The target is a WYL domain-containing protein from Anaerolineaceae.

Target sequence: MLRSPFWEEIQRAVYEDRMIKAKYENFDGEIGERILAPYSLVCKSSVWYLLAEHDGELRTYRVNRFHSVRLLEGTFTRRPDFDLPTYWRAQARNFDNLPSGYRCTLRIHPERILFIKTLMPGRWELVADEEDKGWKTISLSMDSELQAKMLIFGLVGDVEVVEPGELKEAVAAQAREVLKQLT

Starting minibinder sequence: PRPRPIPFIIEVLGLEYLVPFGDPEAAEREADEAEDPAAAEEIREFAADFREFEREREERRRR

Folding the sequences together gives this model.
């Protein structure tokens, strides 16, 4: 697992209840400076998230999107009602429900999981673990149907489309066209 | 110094582990009980992160 260059500063801030000043890149690529009260860290799908209070609200930040982190002398008081498992489960459901482009479900050969972790950090989730052959069912949040098709063709032989049905049909149509062009 | 550990969550292959940052022996027990070898390795690395953090902090205080 790759560590952020600011990993030690973030861990220290969380452990010592210290505020941080950080430059953070949002999903749109805009970089802003923030003063945060960091509560805890979560690793999900090989991606680390910082749970931190900003302007009185707890928010979830992807650690790899911090461009700088500096420990401040100031400390903060944790909300007494904060419970990490409860908060994270609520946030995880919101991740799954947020508009994120195109969502699909695939069955994938277990040896390809490392590839998915590397290529699609924070965009995949294990849904089921199959007993025979050890294949895994994963949910992916893609930018588009085109991106999903590109991934599927890159993994041909090691992936099956579970849903949506229109993706399965699109992949099948594309495969027929490729075969036609090669012959 | 913090008198009690801070819980972190590690989720590996859909399995969620609540792991104490600040109590590496407890984290290592979680790793020993983890059914998934990849999860066990992640949790042990997490425990090692804290041991390194604590060692560096103690060295700084002694200077």
């Amino acid at each position: 697992m790759l560590r952020s260059p600011f990993w030690e500063e973030i861990q220290r801030a969380v452990y010592e209840d210290r505020m941080i000043k950080a430059k953070y890149e949002n999903f749109d690529g805009e970089i802003g400076e923030r003063i945060l009260a960091p509560y805890s860290l979560v690793c999900k799908s090989s991606v680390w998230y910082l749970l931190a209070e900003h302007d009185g609200e707890l928010r979830t930040y992807r650690v790899n999107r911090f461009h700088s982190v500096r420990l401040l002398e100031g400390t903060f008081t944790r909300r007494p009602d904060f419970d990490l498992p409860t908060y994270w489960r609520a946030q995880a459901r919101n991740f799954d429900n947020l508009p994120s482009g195109y969502r699909c479900t695939l069955r994938i050969h277990p040896e390809r999981i490392l590839f998915i972790k590397t290529l699609m950090p924070g965009r995949w989730e294990l849904v089921a673990d199959e007993e025979d052959k050890g294949w895994k069912t994963i949910s992916l949040s893609m930018d588009s149907e085109l991106q999903a098709k590109m991934l599927i063709f890159g993994l041909v032989g090691d992936v099956e489309v579970v849903e949506p049905g229109e993706l399965k049909e699109a992949v099948a149509a594309q495969a027929r066209e490729v075969l036609k062009q090669l012959t | 110094p913090r008198p009690r550990p801070i819980p972190f969550i590690i989720e590996v292959l859909g399995l969620e582990y609540l792991v104490p940052f600040g109590d590496p022996e407890a984290a290592e027990r979680e790793a020993d009980e983890a059914e998934d070898p990849a999860a066990a390795e992640e949790i042990r690395e997490f425990a090692a992160d804290f041991r390194e953090f604590e060692r560096e902090r103690e060295e700084r205080r002694r200077r």

The structures and binding effects described here may be plausible, but all are computed predictions and none has been measured.

## Design 1: F46L

F46L in the binder is expected to raise affinity for the target substantially. Phe46, in the binder's second helix, only grazes the target's Trp48, whereas leucine packs against it. The binder's Asp49 also gains packing and a hydrogen bond with target Gln11, and its Pro7 settles against target Leu84. The smaller, more flexible side chain probably lets the helix seat better. This becomes the best design so far, and Leu46 is carried forward.

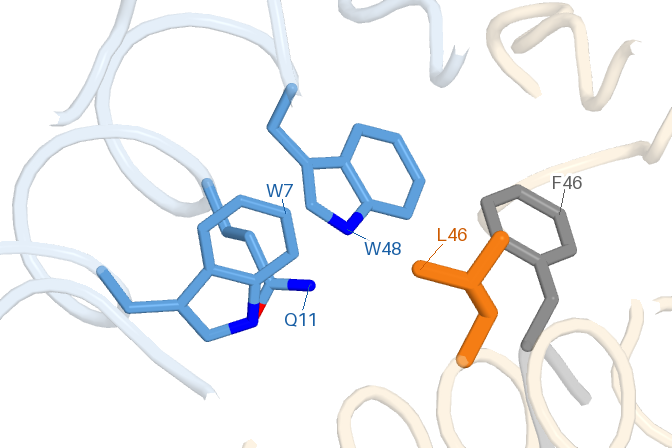
F46L beside target Trp7, Gln11 and Trp48, with the old side chain in gray, the new one in orange and target residues in blue. These views use one predicted model apiece and draw its polar contacts as dashes; the text counts only contacts that most of the models share.

## Design 2: L13I, L18A, F50H

Predicted binding strength for the L13I, L18A, F50H variant is far lower than for the best design so far, and no reliable pose emerges. The binder's loop residue Leu13 had no stable contact, but its Leu18 packed on target Pro85 and its Phe50 on target Tyr15. Shortening one hydrophobic side chain and making another more polar could weaken both patches, though the effects cannot be separated. None is kept.

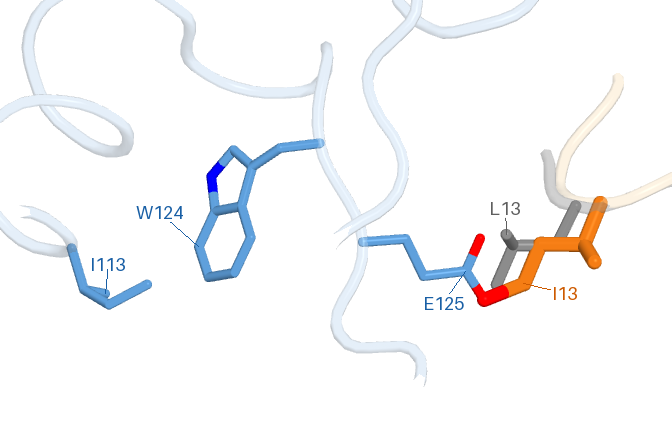
L13I with target Ile113, Trp124 and Glu125.

## Design 3: L13G

The L13G variant probably binds the target about equally well. Neither leucine nor glycine holds a steady contact from this loop, and the only addition is the binder's Pro3 resting on target Tyr15. The side chain at 13 looks dispensable, and the best design so far stays as it is.

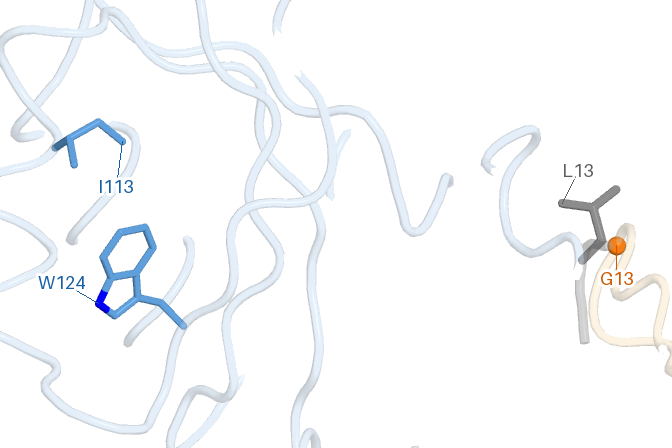
L13G with target Ile113 and Trp124.

## Design 4: D49F

The D49F form of the binder is predicted to grip the target much less tightly. From the second helix, Asp49 makes a salt bridge to the target's Arg3 and hydrogen bonds to its Trp7 and Gln11. Phenylalanine packs on target Glu8 and Gln11 but can make none of those polar bonds, and added bulk seems a poor substitute for them. Asp49 stays.

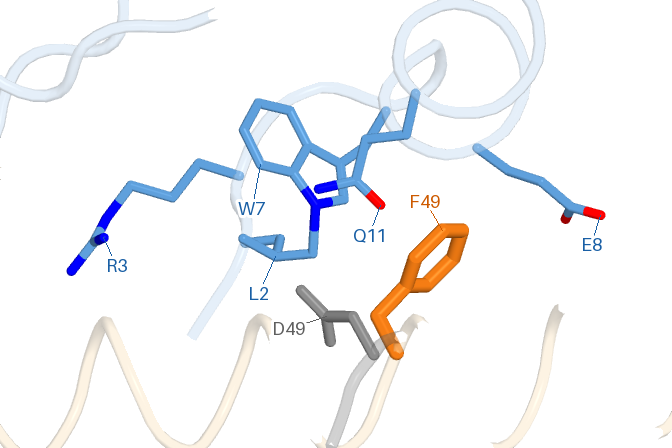
D49F among target Leu2, Arg3, Trp7, Glu8 and Gln11.

## Design 5: R4N, I6Y, L18E

For the R4N, I6Y, L18E variant, the computed affinity declines steeply, and the binder cannot be placed with confidence. Its Arg4 only brushed target Tyr15, while Ile6, in the first strand, packed on target Val14 and Tyr15. Tyrosine may be too large there, and glutamate at 18 would bring a charge to the nonpolar ring of target Pro85. No single replacement can be blamed, and all are dropped.

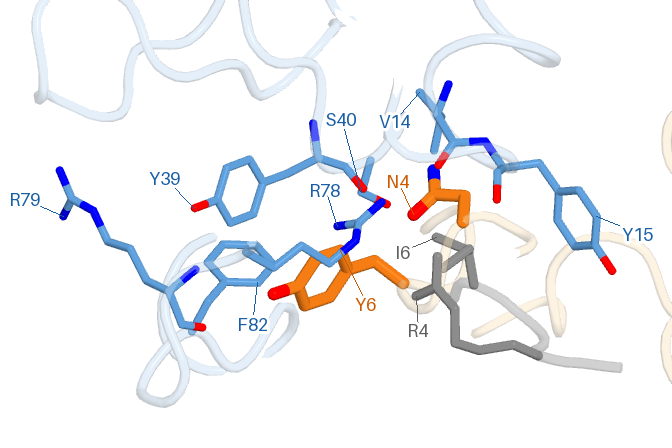
I6Y and R4N laid onto the earlier design's pose, near target Val14, Tyr15, Tyr39, Ser40, Arg78, Arg79 and Phe82.

## Design 6: P7A

The P7A variant's affinity probably sinks below that of the best design so far. Alanine keeps this first-strand position's backbone hydrogen bond to target Ser40 but loses proline's packing on target Leu84. Neighboring contacts rearrange, with the binder's Ile6 leaving target Tyr15 for Arg78 and its Phe8 leaving target Val14. The proline ring may both supply packing and hold the strand in shape, and it is retained.

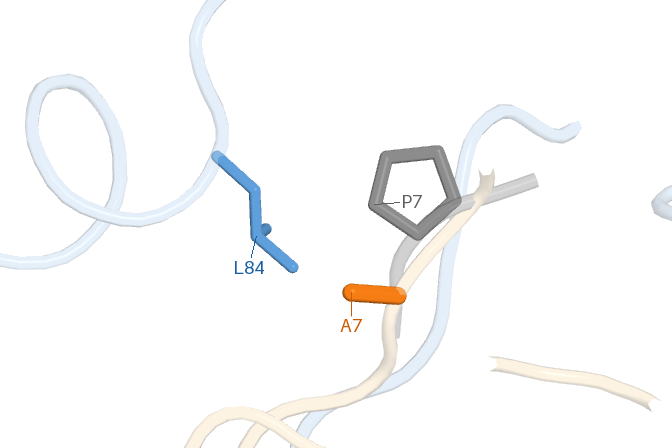
P7A next to target Leu84.

## Design 7: I9L

I9L in the binder is expected to leave affinity essentially intact. Like isoleucine, leucine pairs its backbone with the target's strand at Leu41 and Cys43 and packs on target Val42, Leu84 and Trp88. The binder's Ile6 and Pro7 lose some packing, while its Ile10 gains some on target Cys43. This hydrophobic site apparently accepts either isomer, and Ile9 remains.

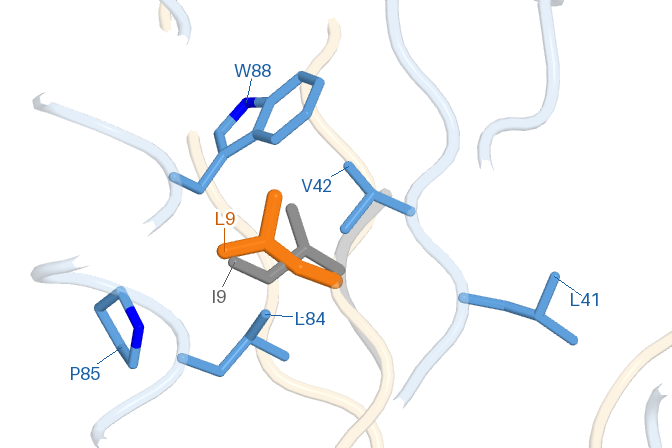
I9L among target Leu41, Val42, Leu84, Pro85 and Trp88.

## Design 8: I9A, G22A, D49M

Modelled binding for the I9A, G22A, D49M variant is much weaker, with no dependable pose. Alanine at 9 would leave the site between target Val42, Leu84 and Trp88 largely unfilled, and methionine at 49 cannot form the salt bridge to target Arg3. The binder's loop residue Gly22 had only glancing contact with target Tyr15. Any of these replacements could contribute, and none is carried forward.

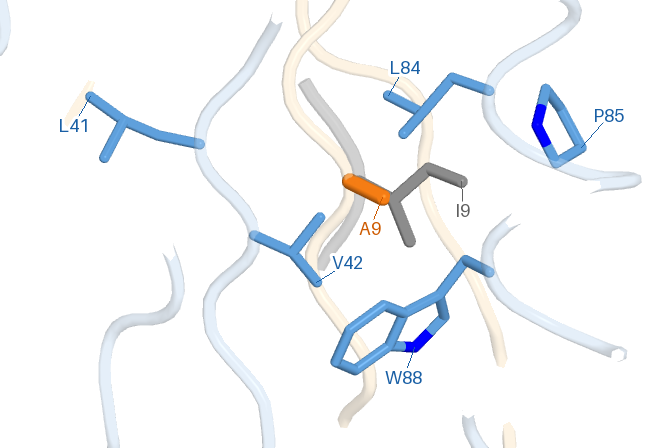
I9A with target Leu41, Val42, Leu84, Pro85 and Trp88.

## Design 9: R57T

The R57T variant binds the target about as well as the best design so far, probably. Arg57, in the binder's second helix, makes only marginal contact with target Tyr15, and threonine instead hydrogen bonds to target Arg12. The new bond brings no evident advantage, so Arg57 stays.

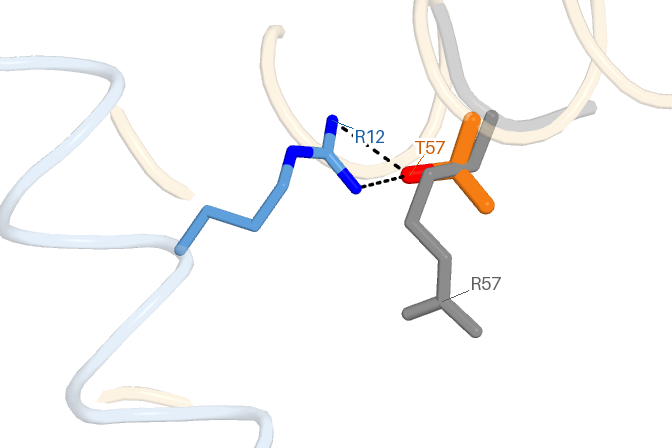
R57T near target Arg12, with the old binder laid onto the new pose.

## Design 10: E52R

The E52R form of the binder is expected to grip the target about as tightly. Neither side chain engages the target steadily from this spot on the second helix, which probably explains why reversing the charge matters so little. The binder's Arg57 does pick up a salt bridge to target Glu16, without apparent benefit. The replacement is not kept.

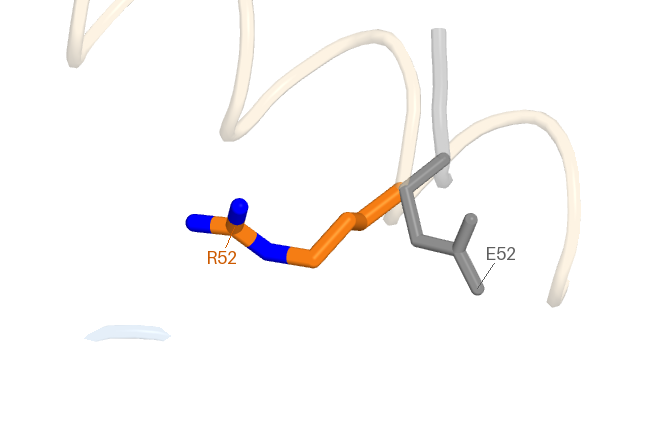
E52R, with no target residue close enough to be drawn.

## Design 11: I10S

For the I10S variant, predicted affinity falls sharply and the pose becomes uncertain. The binder's Ile10 only skims target Cys43 and Trp48, so direct contacts hardly explain the loss. It does sit between Ile9 and Glu11, whose backbones pair with the target. Branched hydrophobic residues favor strand geometry more than serine does, so Ile10 may help hold that segment in shape. It is retained.

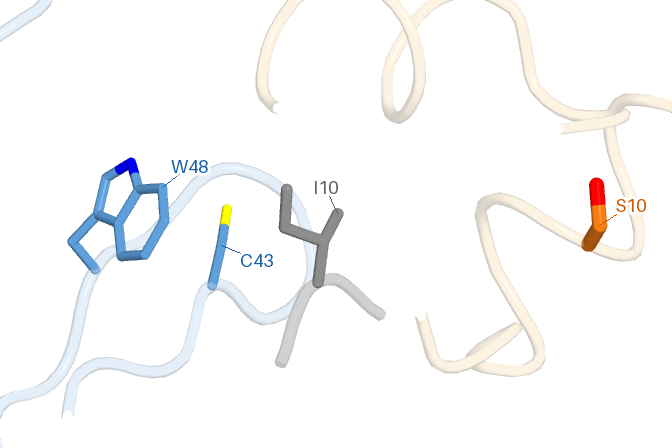
I10S laid onto the earlier design's pose, beside target Cys43 and Trp48.

## Design 12: L18G

The L18G variant's affinity probably drops far below that of the best design so far. Leu18 reaches from the binder's second strand to target Pro85, and glycine loses that contact. The pose shifts, and although new packing appears elsewhere, the binder's Glu11 loses its salt bridge to target Lys44, while Pro7 and Phe8 leave target Leu84 and Val14 respectively. Leucine likely steadies both the strand and its placement, and it stays.

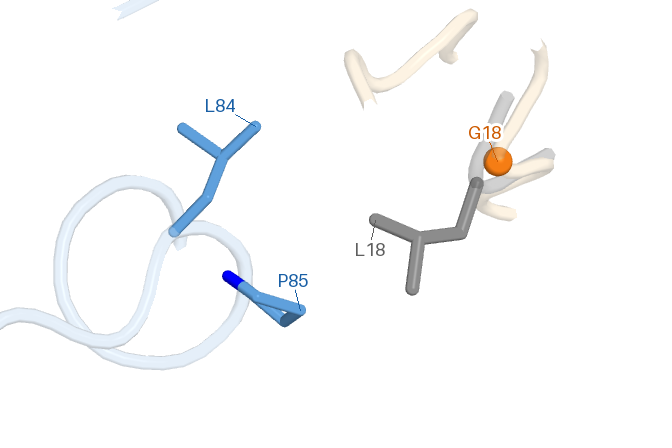
L18G with target Leu84 and Pro85.

## Design 13: F8L

F8L in the binder is expected to lower affinity considerably. Phe8, in the first strand, spans the target's helical Val14 and its strand residue Leu41, while leucine reaches only Leu41. The binder's Phe21 now touches target Val14, but its Phe50 loses target Tyr15. The full aromatic ring seems necessary to fill this space, so Phe8 is kept.

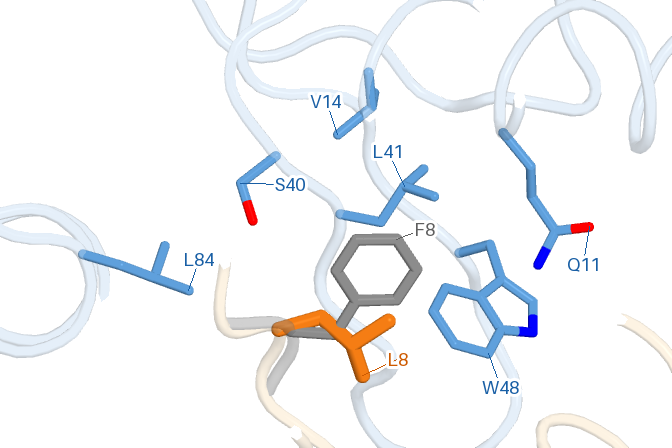
F8L among target Gln11, Val14, Ser40, Leu41, Trp48 and Leu84.

## Design 14: R4L

Binding strength for the R4L variant seems, in the prediction, far lower than for the best design so far. Arg4, in the binder's opening loop, makes only fleeting contact with target Tyr15, and leucine makes no stable contact, so the local change explains little. Farther away, the binder's Asp49 loses target Gln11 and its Phe50 loses target Tyr15, which Arg57 now engages. The effect may be indirect, through the seating of the second helix. Arg4 stays.

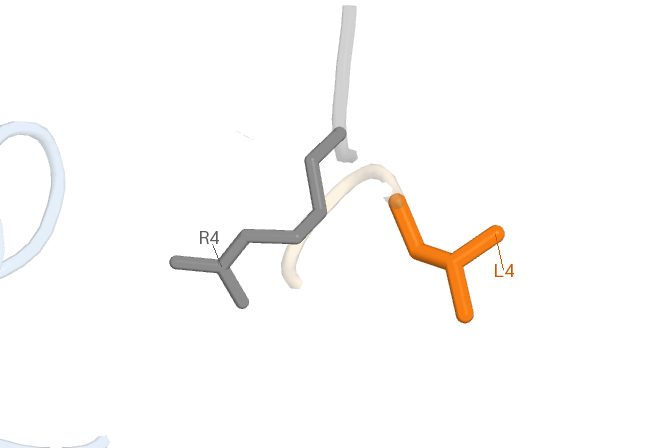
R4L with the old binder laid onto the new pose and no target residue close enough to be drawn.

## Design 15: I6T, E11R, F50W

The I6T, E11R, F50W variant probably binds the target much worse, and no convincing pose is found. The binder's Glu11 paired its backbone with target Cys43 and Ser45, formed a salt bridge with target Lys44 and hydrogen bonded to target Trp88. Arginine would set like charges together there. Threonine at 6 and tryptophan at 50 also alter packing around target Tyr15, so repulsion is only one possible cause. All are discarded.

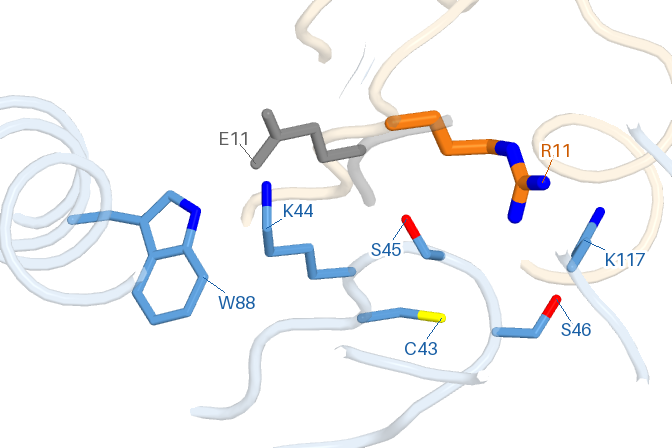
E11R laid onto the earlier design's pose, near target Cys43, Lys44, Ser45, Ser46, Trp88 and Lys117.

## Design 16: I9V, I10S, E45A

The I9V, I10S, E45A form of the binder is predicted to grip far less tightly and has no well-defined pose. I10S did this alone and could account for the result. Valine at 9 also offers less bulk to target Val42, Leu84 and Trp88, and alanine at 45 removes a salt bridge from the second helix to target Arg3, but their costs remain unknown. None is kept.

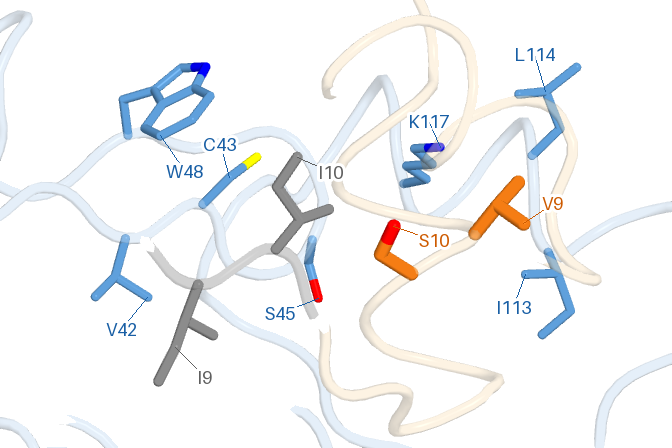
I9V and I10S laid onto the earlier design's pose, near target Val42, Cys43, Ser45, Trp48, Ile113, Leu114 and Lys117.

## Design 17: R4F, I9L, L46E

For the R4F, I9L, L46E variant, modelled affinity declines greatly, with no trustworthy placement on the target. I9L was tolerated alone, so suspicion falls on the other replacements. Phenylalanine removes the binder's Arg4, already sensitive to leucine, and glutamate puts a charge where Leu46 packed on target Trp48. The best design so far is unchanged.

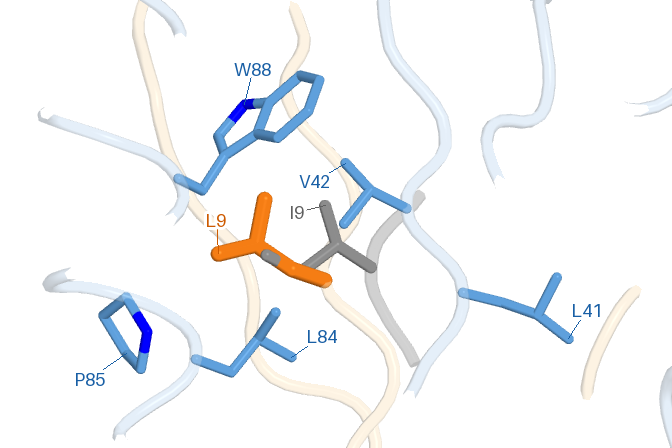
I9L with target Leu41, Val42, Leu84, Pro85 and Trp88.

## Design 18: P1R, I10V, L13G

The P1R, I10V, L13G variant's affinity probably rises above that of the best design so far. Arg1 brushes target Tyr15, where proline had no steady contact. Val10 skims target Cys43 and Trp48 as isoleucine did and, unlike serine, keeps a branched hydrophobic side chain. Gly13 still has no lasting contact, and the binder's Ile6 loses its packing on target Val14. These contacts do not explain the gain, and although L13G was neutral alone, no replacement can be singled out. All three are carried forward.

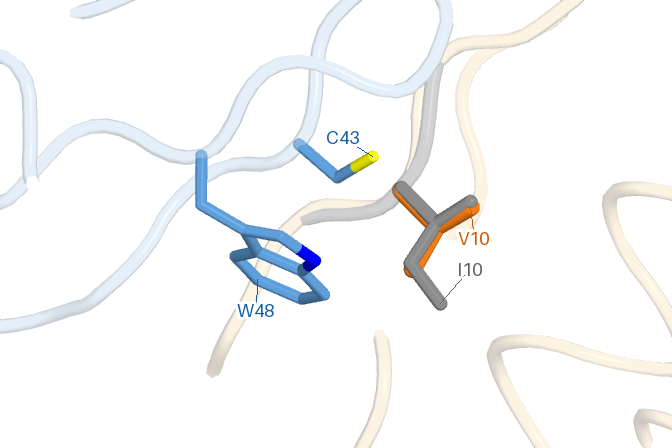
I10V beside target Cys43 and Trp48.

## The final design

Design 18 is the best overall. It combines P1R, I10V, L13G and F46L and is predicted to bind far better than the starting design, with a confidently modelled interface.

Final sequence: RRPRPIPFIVEVGGLEYLVPFGDPEAAEREADEAEDPAAAEEIRELAADFREFEREREERRRR

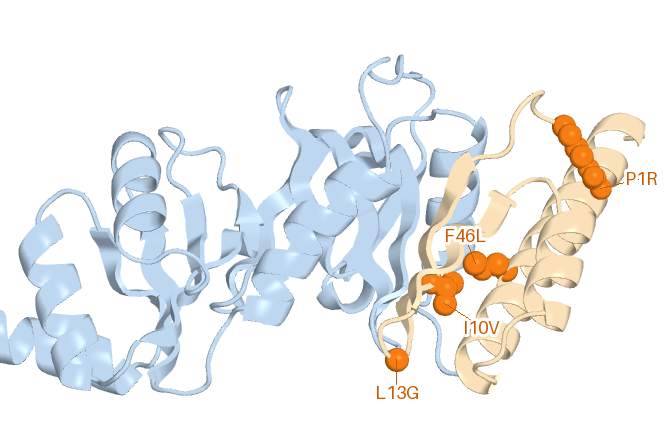
The final complex, with the target in pale blue, the binder in pale orange and side chains that differ from the start as orange spheres.

## What this target wants

The predictions favor a binder strand that pairs with the target's backbone from Ser40 to Ser45. Along it, they favor proline at 7, phenylalanine at 8 to span target Val14 and Leu41, isoleucine or leucine at 9 against target Val42, Leu84 and Trp88, and isoleucine or valine at 10. Glu11 complements target Lys44, though it was never replaced alone. On the neighboring strand, Leu18 covers target Pro85.

On the binder's second helix, the models prefer leucine to phenylalanine against target Trp48, and aspartate at 49 to meet target Arg3, Trp7 and Gln11. Target Tyr15 gathers the binder's Arg2, Ile6, Phe21, Phe50 and Phe53, although their individual contributions are untested. Binder positions 13, 52 and 57 tolerate the single replacements tried.

The predictions argue against trimming the side chains at binder positions 7, 8 and 18, or trading Asp49's polar bonds for hydrophobic bulk. They also disfavor serine at 10 and leucine at 4, positions that seem to matter despite scarcely touching the target.